Antibody Fv variants against a Terrabacteria response regulator

The target is a response regulator transcription factor from the Terrabacteria group.

Target sequence: MSQKPDSEQGGRLDRLTSREREILECIVGGQSNKEIAATLLISEKTVKNHVSNILRKLELADRTQAAIYALKRGVAGRRLNE

Starting Fv, numbered sequentially along each chain: VH: QVQLQESGPGLVKPSETLSLTCTVSGGSIKSSYVYWGWIRQPPGKGLEWIGSIIYGGDPDYNPSLKSRVTISVDTSKNQFSLKMNSMTAADTAVYYCARSEIIISSSGGLPLIIFLDYWGQGTLVTVSS VL: QSALTQPPSVSGAPGQRVAISCTGSSANFRSSNSIHWYQQLPRTAPKLLIYGNSKRPSGVPDRFSGSQSGTSASLVITGLQPEDEADYFCQSYDTSNFITVFGTGTKVTVL

Computed backbone of the complex, before any changes:
């Protein structure tokens, strides 16, 4: 009887679209929804919708959990430019 | 204001499993931006972090203890718990539960700043035949 | 990761200045690795004294100050008082391994 990991490295991150991954990188970088909206040139309402989809796809309850989940899987933070 | 209180046995026999519970009041175990953790201190010695958990996430453990430690959350009781298998005399210590604040910073290098802002009073666990 | 290194003890007379060092590897002190400090009075739980290298929580006297430079952090107590006799621990978070790291502890004795 062989045992295989239930998930690959990256796991649920593969469920994200490229836009959702960009937003997740901004979350890891500590950006607020308003800052993400400015960084990606989209509305704050659109950011909120993407965050909701990210949480659903990652099966997580809030953005703090998403940031920790992503960091542990090697996602680099995208910081707000200065 | 958040308060933490440890509960569990003060005496454990060698090879048995320690089971401790931390009751959280004045705040929710489901709170965002916090870790719930266990720290121990052998008499007259320093502090050793055992492990931490964020609600809904995977626990993190001290690598030297990881093989015999489990930390879990019971949201219905607003509690989190420590189980430590295969206790020996070297595990005699005061055990603390604590809350860590998590700050996700947009400045600097890595984004996590984690410090322990609330501590329980501690409970002495003695491992003796 | 290995513990952060602190001197085992320091002492001073009332009114004097004492400093406690906290040293580690470059991995412990990369940017964003803030150093925090805890005071543990005899037979009590530790209490947060300094966070984010230099910030004091409400109720902590300004004679306690912290700083960080390179791979070293320092807690300074000026105007040393008898009630400052306690153990002091620094702490960091190792973001590469996701672990909390305490210093070895320093006993402050007031002469």
């Amino acid at each position: 009887m062989s045992q295989k990991p239930d998930s690959e490295q990256g796991g649920r991150l593969d469920r994200l679209t490229s836009r959702e991954r960009e937003i997740l990188e901004c979350i890891v970088g500590g950006q607020s929804n308003k800052e993400i909206a400015a960084t990606l040139l989209i509305s704050e309402k659109t950011v909120k919708n993407h965050v909701s989809n990210i949480l659903r796809k990652l099966e997580l309850a809030d953005r703090t959990q998403a940031a920790i989940y992503a960091l542990k899987r090697g996602v680099a933070g995208r910081r707000l430019n200065e | 204001q958040v308060q933490l209180q440890e509960s569990g046995p003060g005496l454990v026999k060698p090879s048995e499993t320690l089971s401790l519970t931390c009751t959280v009041s004045g705040g929710s175990i489901k709170s965002s931006y916090v870790y719930w953790g266990w720290i121990r201190q052998p008499p007259g010695k320093g502090l050793e972090w055992i492990g931490s958990i964020i609600y809904g996430g995977d626990p993190d453990y001290n690598p030297s203890l990881k093989s015999r430690v489990t930390i879990s959350v019971d949201t219905s009781k607003n509690q989190f718990s420590l189980k430590m298998n295969s206790m020996t005399a070297a595990d005699t210590a005061v055990y603390y539960c604590a809350r860590s604040e998590i700050i996700i910073s947009s400045s600097g290098g890595l984004p996590l700043i984690i410090f322990l802002d609330y501590w329980g009073q501690g409970t002495l666990v003695t491992v003796s035949s | 990761q290995s513990a952060l290194t602190q001197p085992p003890s320091v002492s001073g007379a009332p009114g004097q200045r004492v400093a406690i060092s906290c040293t580690g590897s470059s991995a412990n002190f990369r940017s964003s690795n803030s150093i925090h400090w805890y005071q543990q009075l005899p037979r009590t739980a530790p209490k947060l004294l300094i966070y984010g290298n230099s910030k004091r929580p409400s109720g902590v006297p300004d004679r306690f100050s912290g700083s960080q430079s390179g791979t070293s952090a320092s807690l300074v107590i000026t105007g040393l008082q008898p009630e400052d006799e306690a153990d002091y621990f620094c702490q960091s978070y190792d973001t590469s391994n996701f672990i909390t790291v305490f210093g070895t502890g320093t006993k402050v004795t007031v002469l």

All structures and binding outcomes here are computational predictions, and none has been measured.

What happens when the starting Fv takes VH S107E/L112W, both in CDR-H3?

Result: The variant comes out behind in the prediction, so the starting Fv remains the incumbent. VH Ser107 only grazes target Arg79, whereas VH Leu112 packs against target Ile68 and Leu71. Tryptophan may be too bulky for that helical surface, but the variant has no reliable pose, and either mutation could be responsible.

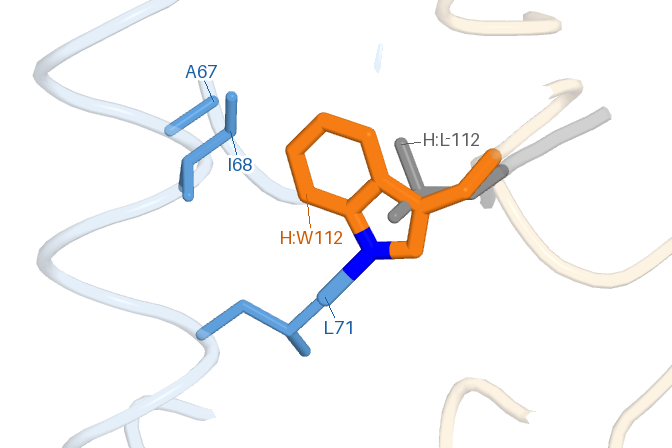
VH L112W is shown near target Ala67, Ile68 and Leu71, with the old side chain gray, the new one orange and target residues blue. In every panel, a dashed line is a polar contact in that particular model; the discussion ignores those that don't recur across predictions.

How does VH P111Q in CDR-H3 fare alongside VL F98M in CDR-L3?

Result: The pair is predicted to diminish binding and is dropped. Both original residues rest on target Leu71, and VL Phe98 also meets target Lys72. Trading two rigid rings for flexible side chains could loosen this patch, though the modelled complex is too uncertain to show it.

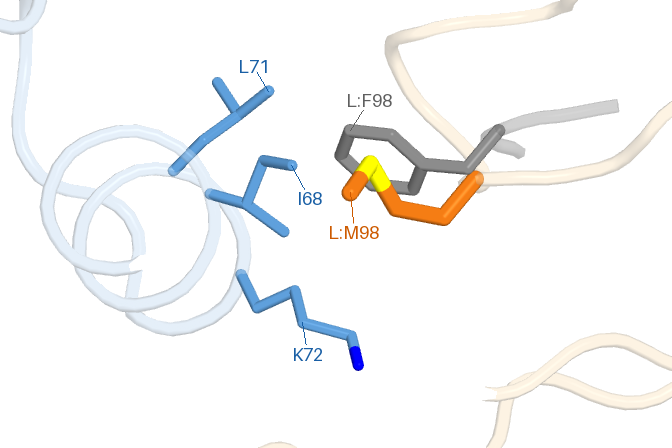
VL F98M is shown beside target Ile68, Leu71 and Lys72.

What is the effect of VH Y33I/L112R, in CDR-H1 and CDR-H3?

Result: This variant falls far behind in the prediction and is discarded. VH Tyr33 ordinarily packs against target Thr64, while the arginine puts a charge where VH Leu112 meets nonpolar target Ile68 and Leu71. That mismatch is a plausible cause, but no dependable pose emerges, and the isoleucine may contribute.

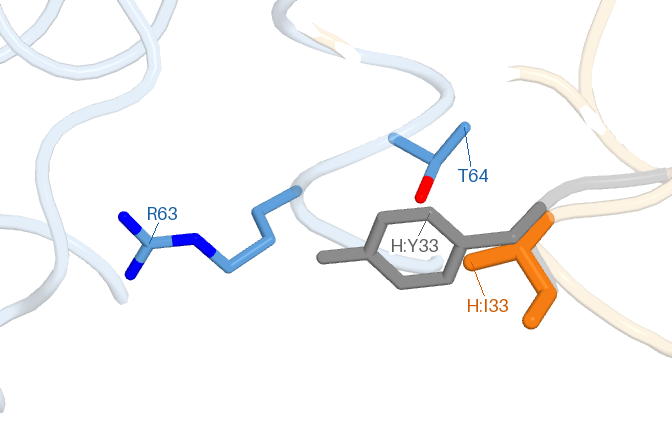
VH Y33I is overlaid on the earlier design's pose, near target Arg63 and Thr64.

What follows from combining VH G108S in CDR-H3 with VL F98L?

Result: The combination is predicted to be strongly deleterious, and the incumbent stays. VH Gly108 makes a backbone hydrogen bond with target Arg79, and serine could restrict the shapes this loop can adopt. Leucine, meanwhile, offers target Leu71 and Lys72 less surface than VL Phe98 does. With the variant's placement unresolved, both explanations are tentative.

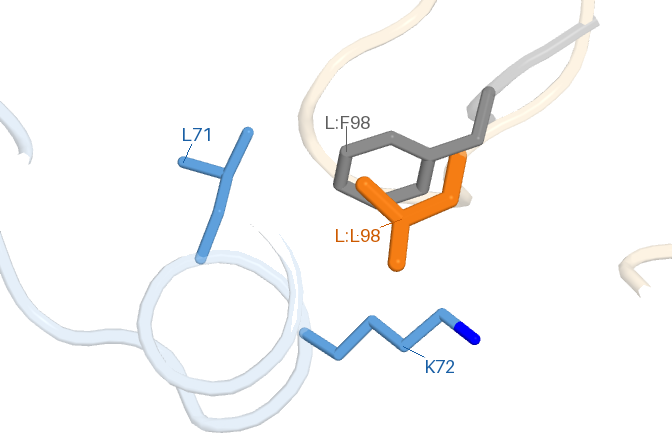
VL F98L is shown with target Leu71 and Lys72.

How does the Fv respond to VH S32I/S107K, in CDR-H1 and CDR-H3?

Result: Predicted binding is diminished, and neither mutation is kept. Isoleucine lacks the hydroxyl of VH Ser32, which hydrogen-bonds to target Asp62, and lysine brings a positive charge near target Arg79. Either might be unfavorable, but there is no trustworthy pose to check.

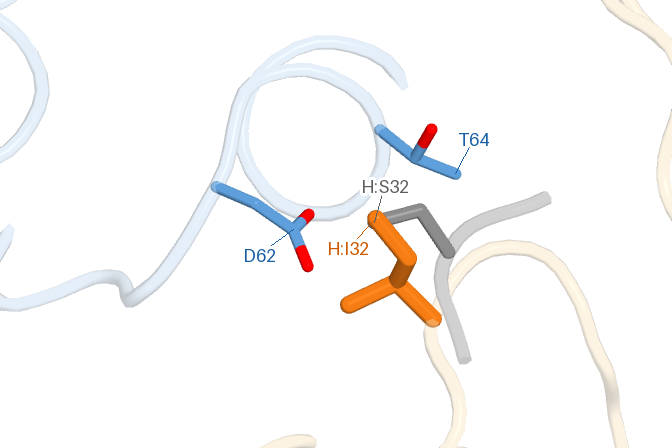
VH S32I is shown near target Asp62 and Thr64.

What does VH Y33S/I54F do across CDR-H1 and CDR-H2?

Result: It comes out ahead in the prediction and becomes the incumbent. VH Ser33 keeps the packing against target Thr64 and adds a hydrogen bond to it. VH Phe54 lies against target Gln65, whereas the isoleucine met Thr64. Nearby, two hydrogen bonds give way to packing: VH Ser32 now simply rests on target Asp62, and VH Tyr55 loses its backbone bond to Gln65 while gaining contact with target Ala61. Redistributing bulk may improve the fit around the start of this helix.

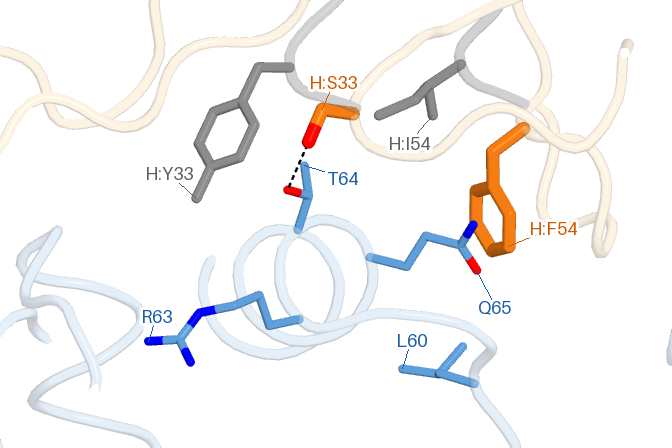
VH Y33S/I54F is shown with target Leu60, Arg63, Thr64 and Gln65.

With that pair in place, what comes of VH S107A/L110E in CDR-H3?

Result: These mutations are predicted to boost binding, and both carry forward. VH Ala107 forms a backbone hydrogen bond with target Arg79, which the serine only brushed. VH Glu110, like the leucine before it, hardly meets Arg79. Its negative charge may suit the arginine's surroundings, but no salt bridge appears, and the two contributions cannot be separated.

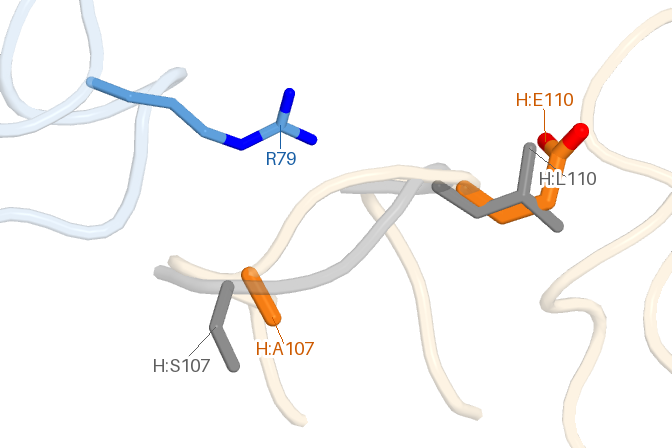
VH S107A/L110E is shown beside target Arg79.

What if tyrosine enters both CDR-H2 and CDR-L3, through VH D60Y/VL F98Y?

Result: The variant lands far behind the incumbent in the prediction and is set aside. Replacing VH Asp60 removes the charge needed for its salt bridge with target Lys72, while VL Tyr98 adds a hydroxyl to the ring that meets target Leu71 and Lys72. Disturbing both partners of that lysine could explain the loss, although the pose is uncertain.

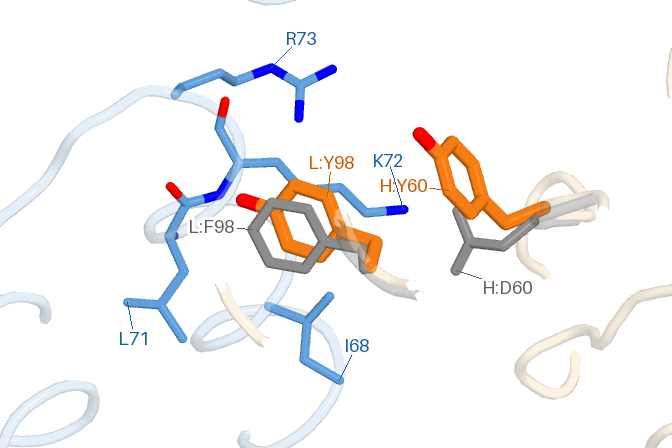
VH D60Y/VL F98Y is overlaid on the earlier design's pose, with target Ile68, Leu71, Lys72 and Arg73.

Where does VH S106D/L112S, within CDR-H3, leave the design?

Result: It is predicted to diminish binding sharply, so the incumbent stands. VH Ser106 sits against target Gly30 and makes a backbone hydrogen bond with target Arg79, a setting that may not accommodate aspartate. Serine at VH 112 gives up most of the nonpolar surface that covers target Ile68 and Leu71. No reliable pose is available to apportion the loss.

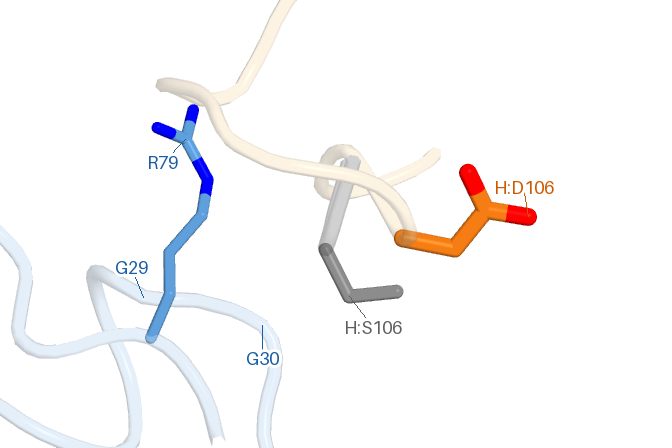
VH S106D is overlaid on the earlier design's pose, near target Gly29, Gly30 and Arg79.

What happens when VH S33Y alone restores the original CDR-H1 residue?

Result: The reversion is predicted to be strongly deleterious, and serine stays. Tyrosine still packs against target Thr64, but now hydrogen-bonds to it through backbone, and VH Ile104 loses contact with target Ala67. This single change suggests that, with VH Phe54 present, a small residue here lets CDR-H3 settle against the helix.

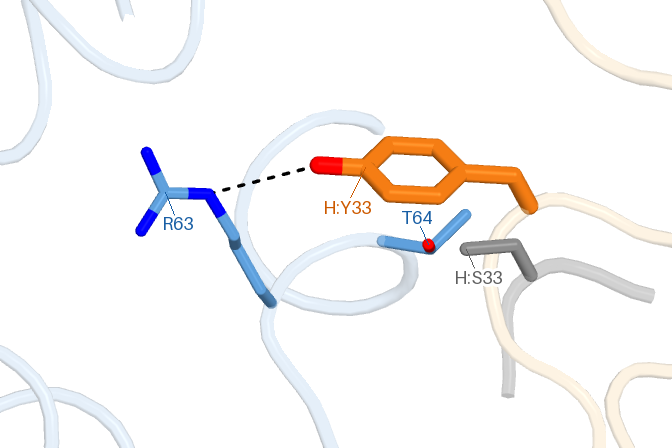
VH S33Y is shown beside target Arg63 and Thr64.

How does VL F98L in CDR-L3 perform by itself?

Result: It comes out far behind in the prediction and is not adopted. Leucine keeps the contact with target Lys72 but loses the one with target Leu71. Hydrophobic character alone therefore seems insufficient, and the broad phenylalanine ring probably matters because it spans both residues.

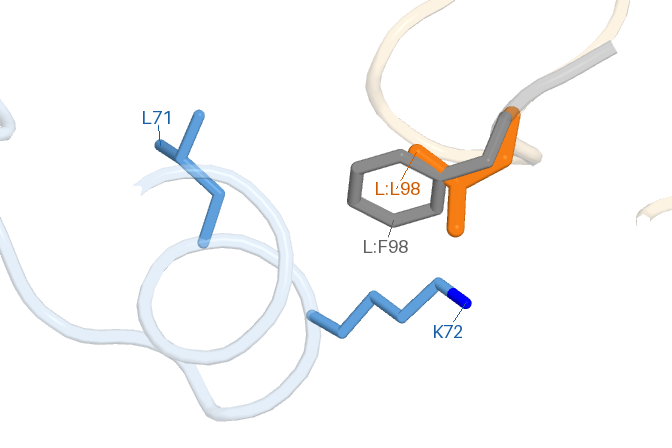
VL F98L is shown next to target Leu71 and Lys72.

What does the single CDR-H3 mutation VH S105Y do?

Result: It is predicted to be neutral, leaving the incumbent in place. The serine skims target Gly29, Gly30 and Arg79, and the tyrosine skims only the glycines. VH Pro111 also loses its packing against target Leu71. The large ring appears to be tolerated at this edge without finding anything useful to grip.

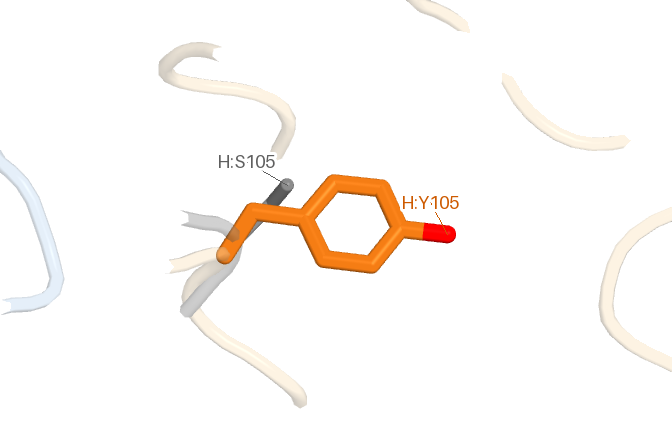
VH S105Y is shown with no target residue close enough to be drawn.

And what does VH S105A do at the same position?

Result: Alanine is predicted to be beneficial and joins the incumbent. It touches target Gly29, Gly30 and Arg79 as lightly as serine does, while a backbone hydrogen bond to Arg79 moves from VH Ala107 to VH Gly108. A subtle change in loop shape may be responsible, but the contacts do not clearly explain the gain.

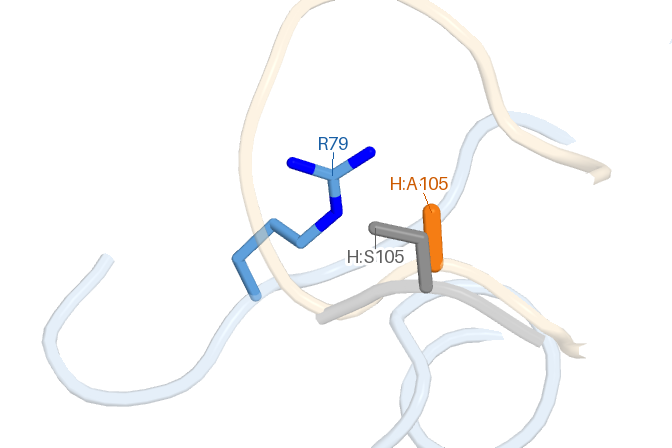
VH S105A is shown near target Arg79.

How does VH Y55L/A105Y, in CDR-H2 and CDR-H3, compare with this incumbent?

Result: Predicted binding is greatly diminished, and the pair is dropped. VH Leu55 keeps the backbone hydrogen bond to target Gln65 that the tyrosine makes in this incumbent, but loses the packing on target Ala61. VH Tyr105 now presses against target Val28, Gly29 and Arg79. The Fv shifts, however, separating VH Ile104 from target Gly30 and breaking the bond between VH Gly108 and Arg79. The new packing apparently fails to repay those losses.

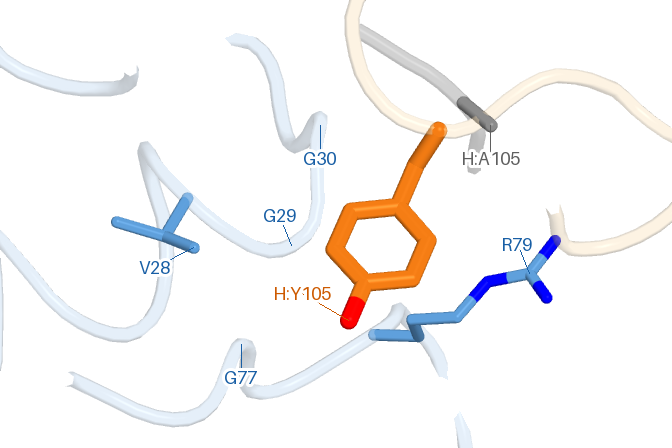
VH A105Y is shown with target Val28, Gly29, Gly30, Gly77 and Arg79.

What is the outcome of VH S33A/G109V, in CDR-H1 and CDR-H3?

Result: The prediction puts this variant ahead, making it the incumbent. VH Ala33 packs against target Thr64 without the serine's hydrogen bond, suggesting that small size matters more here than the hydroxyl. VH Val109 grazes target Arg79 where glycine made no lasting contact, and VH Ala107 regains its backbone bond to that arginine. Valine may steady the loop, though neither mutation can be credited individually.

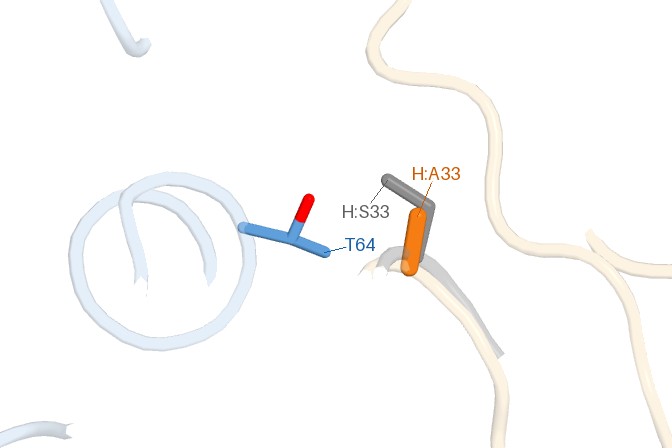
VH S33A is shown beside target Thr64.

What comes of pairing VH G108R in CDR-H3 with VL F98Y?

Result: The pair is predicted to be deleterious and is not retained. VH Arg108 only brushes target Arg79 and Glu82, losing the glycine's backbone hydrogen bond to Arg79. The incumbent's backbone bonds from VH Ala105 and Glu110 to Arg79 also disappear, while VH Ser106 gains one but leaves target Gly30. VL Tyr98 still meets target Lys72, yet swaps packing on target Leu71 for a hydrogen bond to its backbone. Either the rearranged loop or the lost packing could account for the decline.

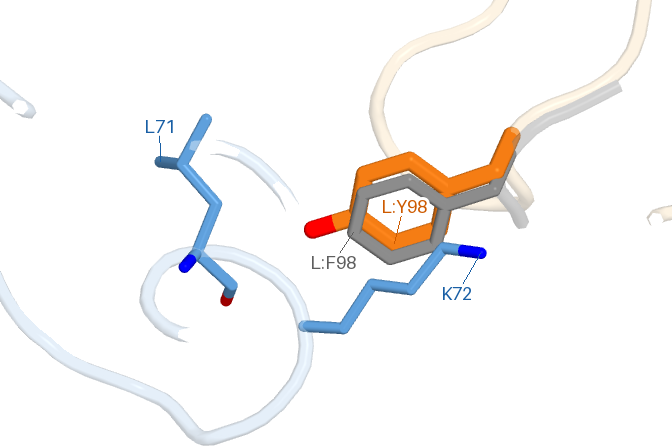
VL F98Y is shown with target Leu71 and Lys72.

How does VH Y55V/I102M, in CDR-H2 and CDR-H3, fare?

Result: It trails far behind in the prediction, and the incumbent holds. VH Met102 packs against target Thr64 and Ile68 as isoleucine does, but VH Val55 loses target Ala61 and only skims Leu60 and Gln65. The pose shifts, bringing VH Phe54 onto Leu60 and creating backbone hydrogen bonds from VH Ala33 to target Asp62 and VH Gly56 to target Arg12. Meanwhile VH Ala33 leaves Thr64, VH Ile104 leaves target Val28, and VH Ala105 loses its bond to target Arg79. Both variants replacing VH Tyr55 shift the pose, suggesting that its ring helps position the Fv, although each carries a second mutation.

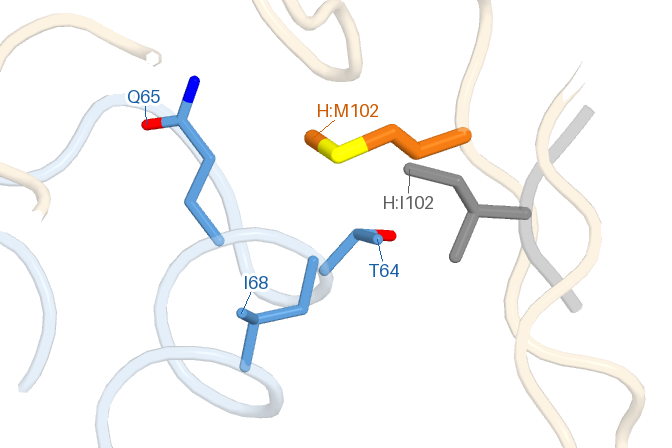
VH I102M is shown near target Thr64, Gln65 and Ile68.

The best design overall carries VH Y33A/I54F/S105A/S107A/G109V/L110E with VL unchanged. It comes out far ahead of the starting Fv in the prediction, with a confidently modelled interface.

Final Fv: VH: QVQLQESGPGLVKPSETLSLTCTVSGGSIKSSAVYWGWIRQPPGKGLEWIGSIFYGGDPDYNPSLKSRVTISVDTSKNQFSLKMNSMTAADTAVYYCARSEIIIASAGVEPLIIFLDYWGQGTLVTVSS VL: QSALTQPPSVSGAPGQRVAISCTGSSANFRSSNSIHWYQQLPRTAPKLLIYGNSKRPSGVPDRFSGSQSGTSASLVITGLQPEDEADYFCQSYDTSNFITVFGTGTKVTVL

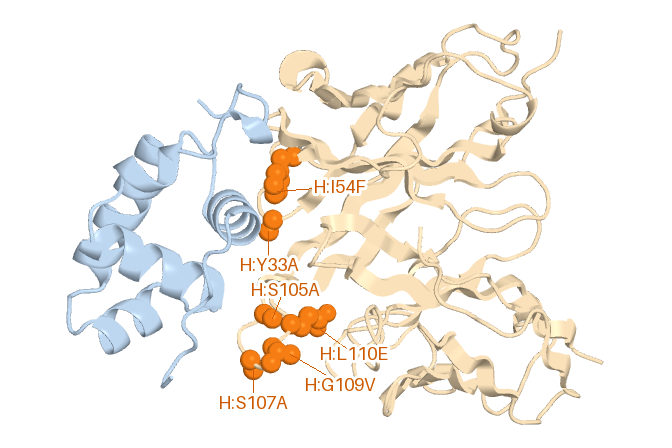
The final complex is shown with the target pale blue, the binder pale orange and side chains that differ from the start as orange spheres.

For this target, the predictions favor close, largely nonpolar packing along the helix bearing Thr64, Ile68 and Leu71. VH Ile102, Pro111 and Leu112 cover that face, with VH Tyr35 and Phe54 also meeting Ile68 and VH Ile104 reaching target Val28, Gly30 and Ala67. VL Phe98 spans Leu71 and Lys72, and VH Asp60 supplies the lysine's countercharge. Near the start of the helix, the preferred arrangement is a small residue at VH 33 against Thr64, with aromatic rings at VH 54 and 55 against target Gln65 and Ala61.

Target Arg79 is held through CDR-H3 backbone hydrogen bonds at VH 105, 107, 108 and 110. Here the predictions favor alanine at 105 and 107, serine at 106 and glycine at 108, accompanied by Val109 and Glu110.

The clearest things to avoid are tyrosine at VH 33 alongside Phe54, and leucine at VL 98, since each is predicted to be strongly deleterious alone. Replacing VH Tyr55, Asp60, Gly108 or Leu112 also looks unfavorable, though that evidence comes entirely from paired mutations.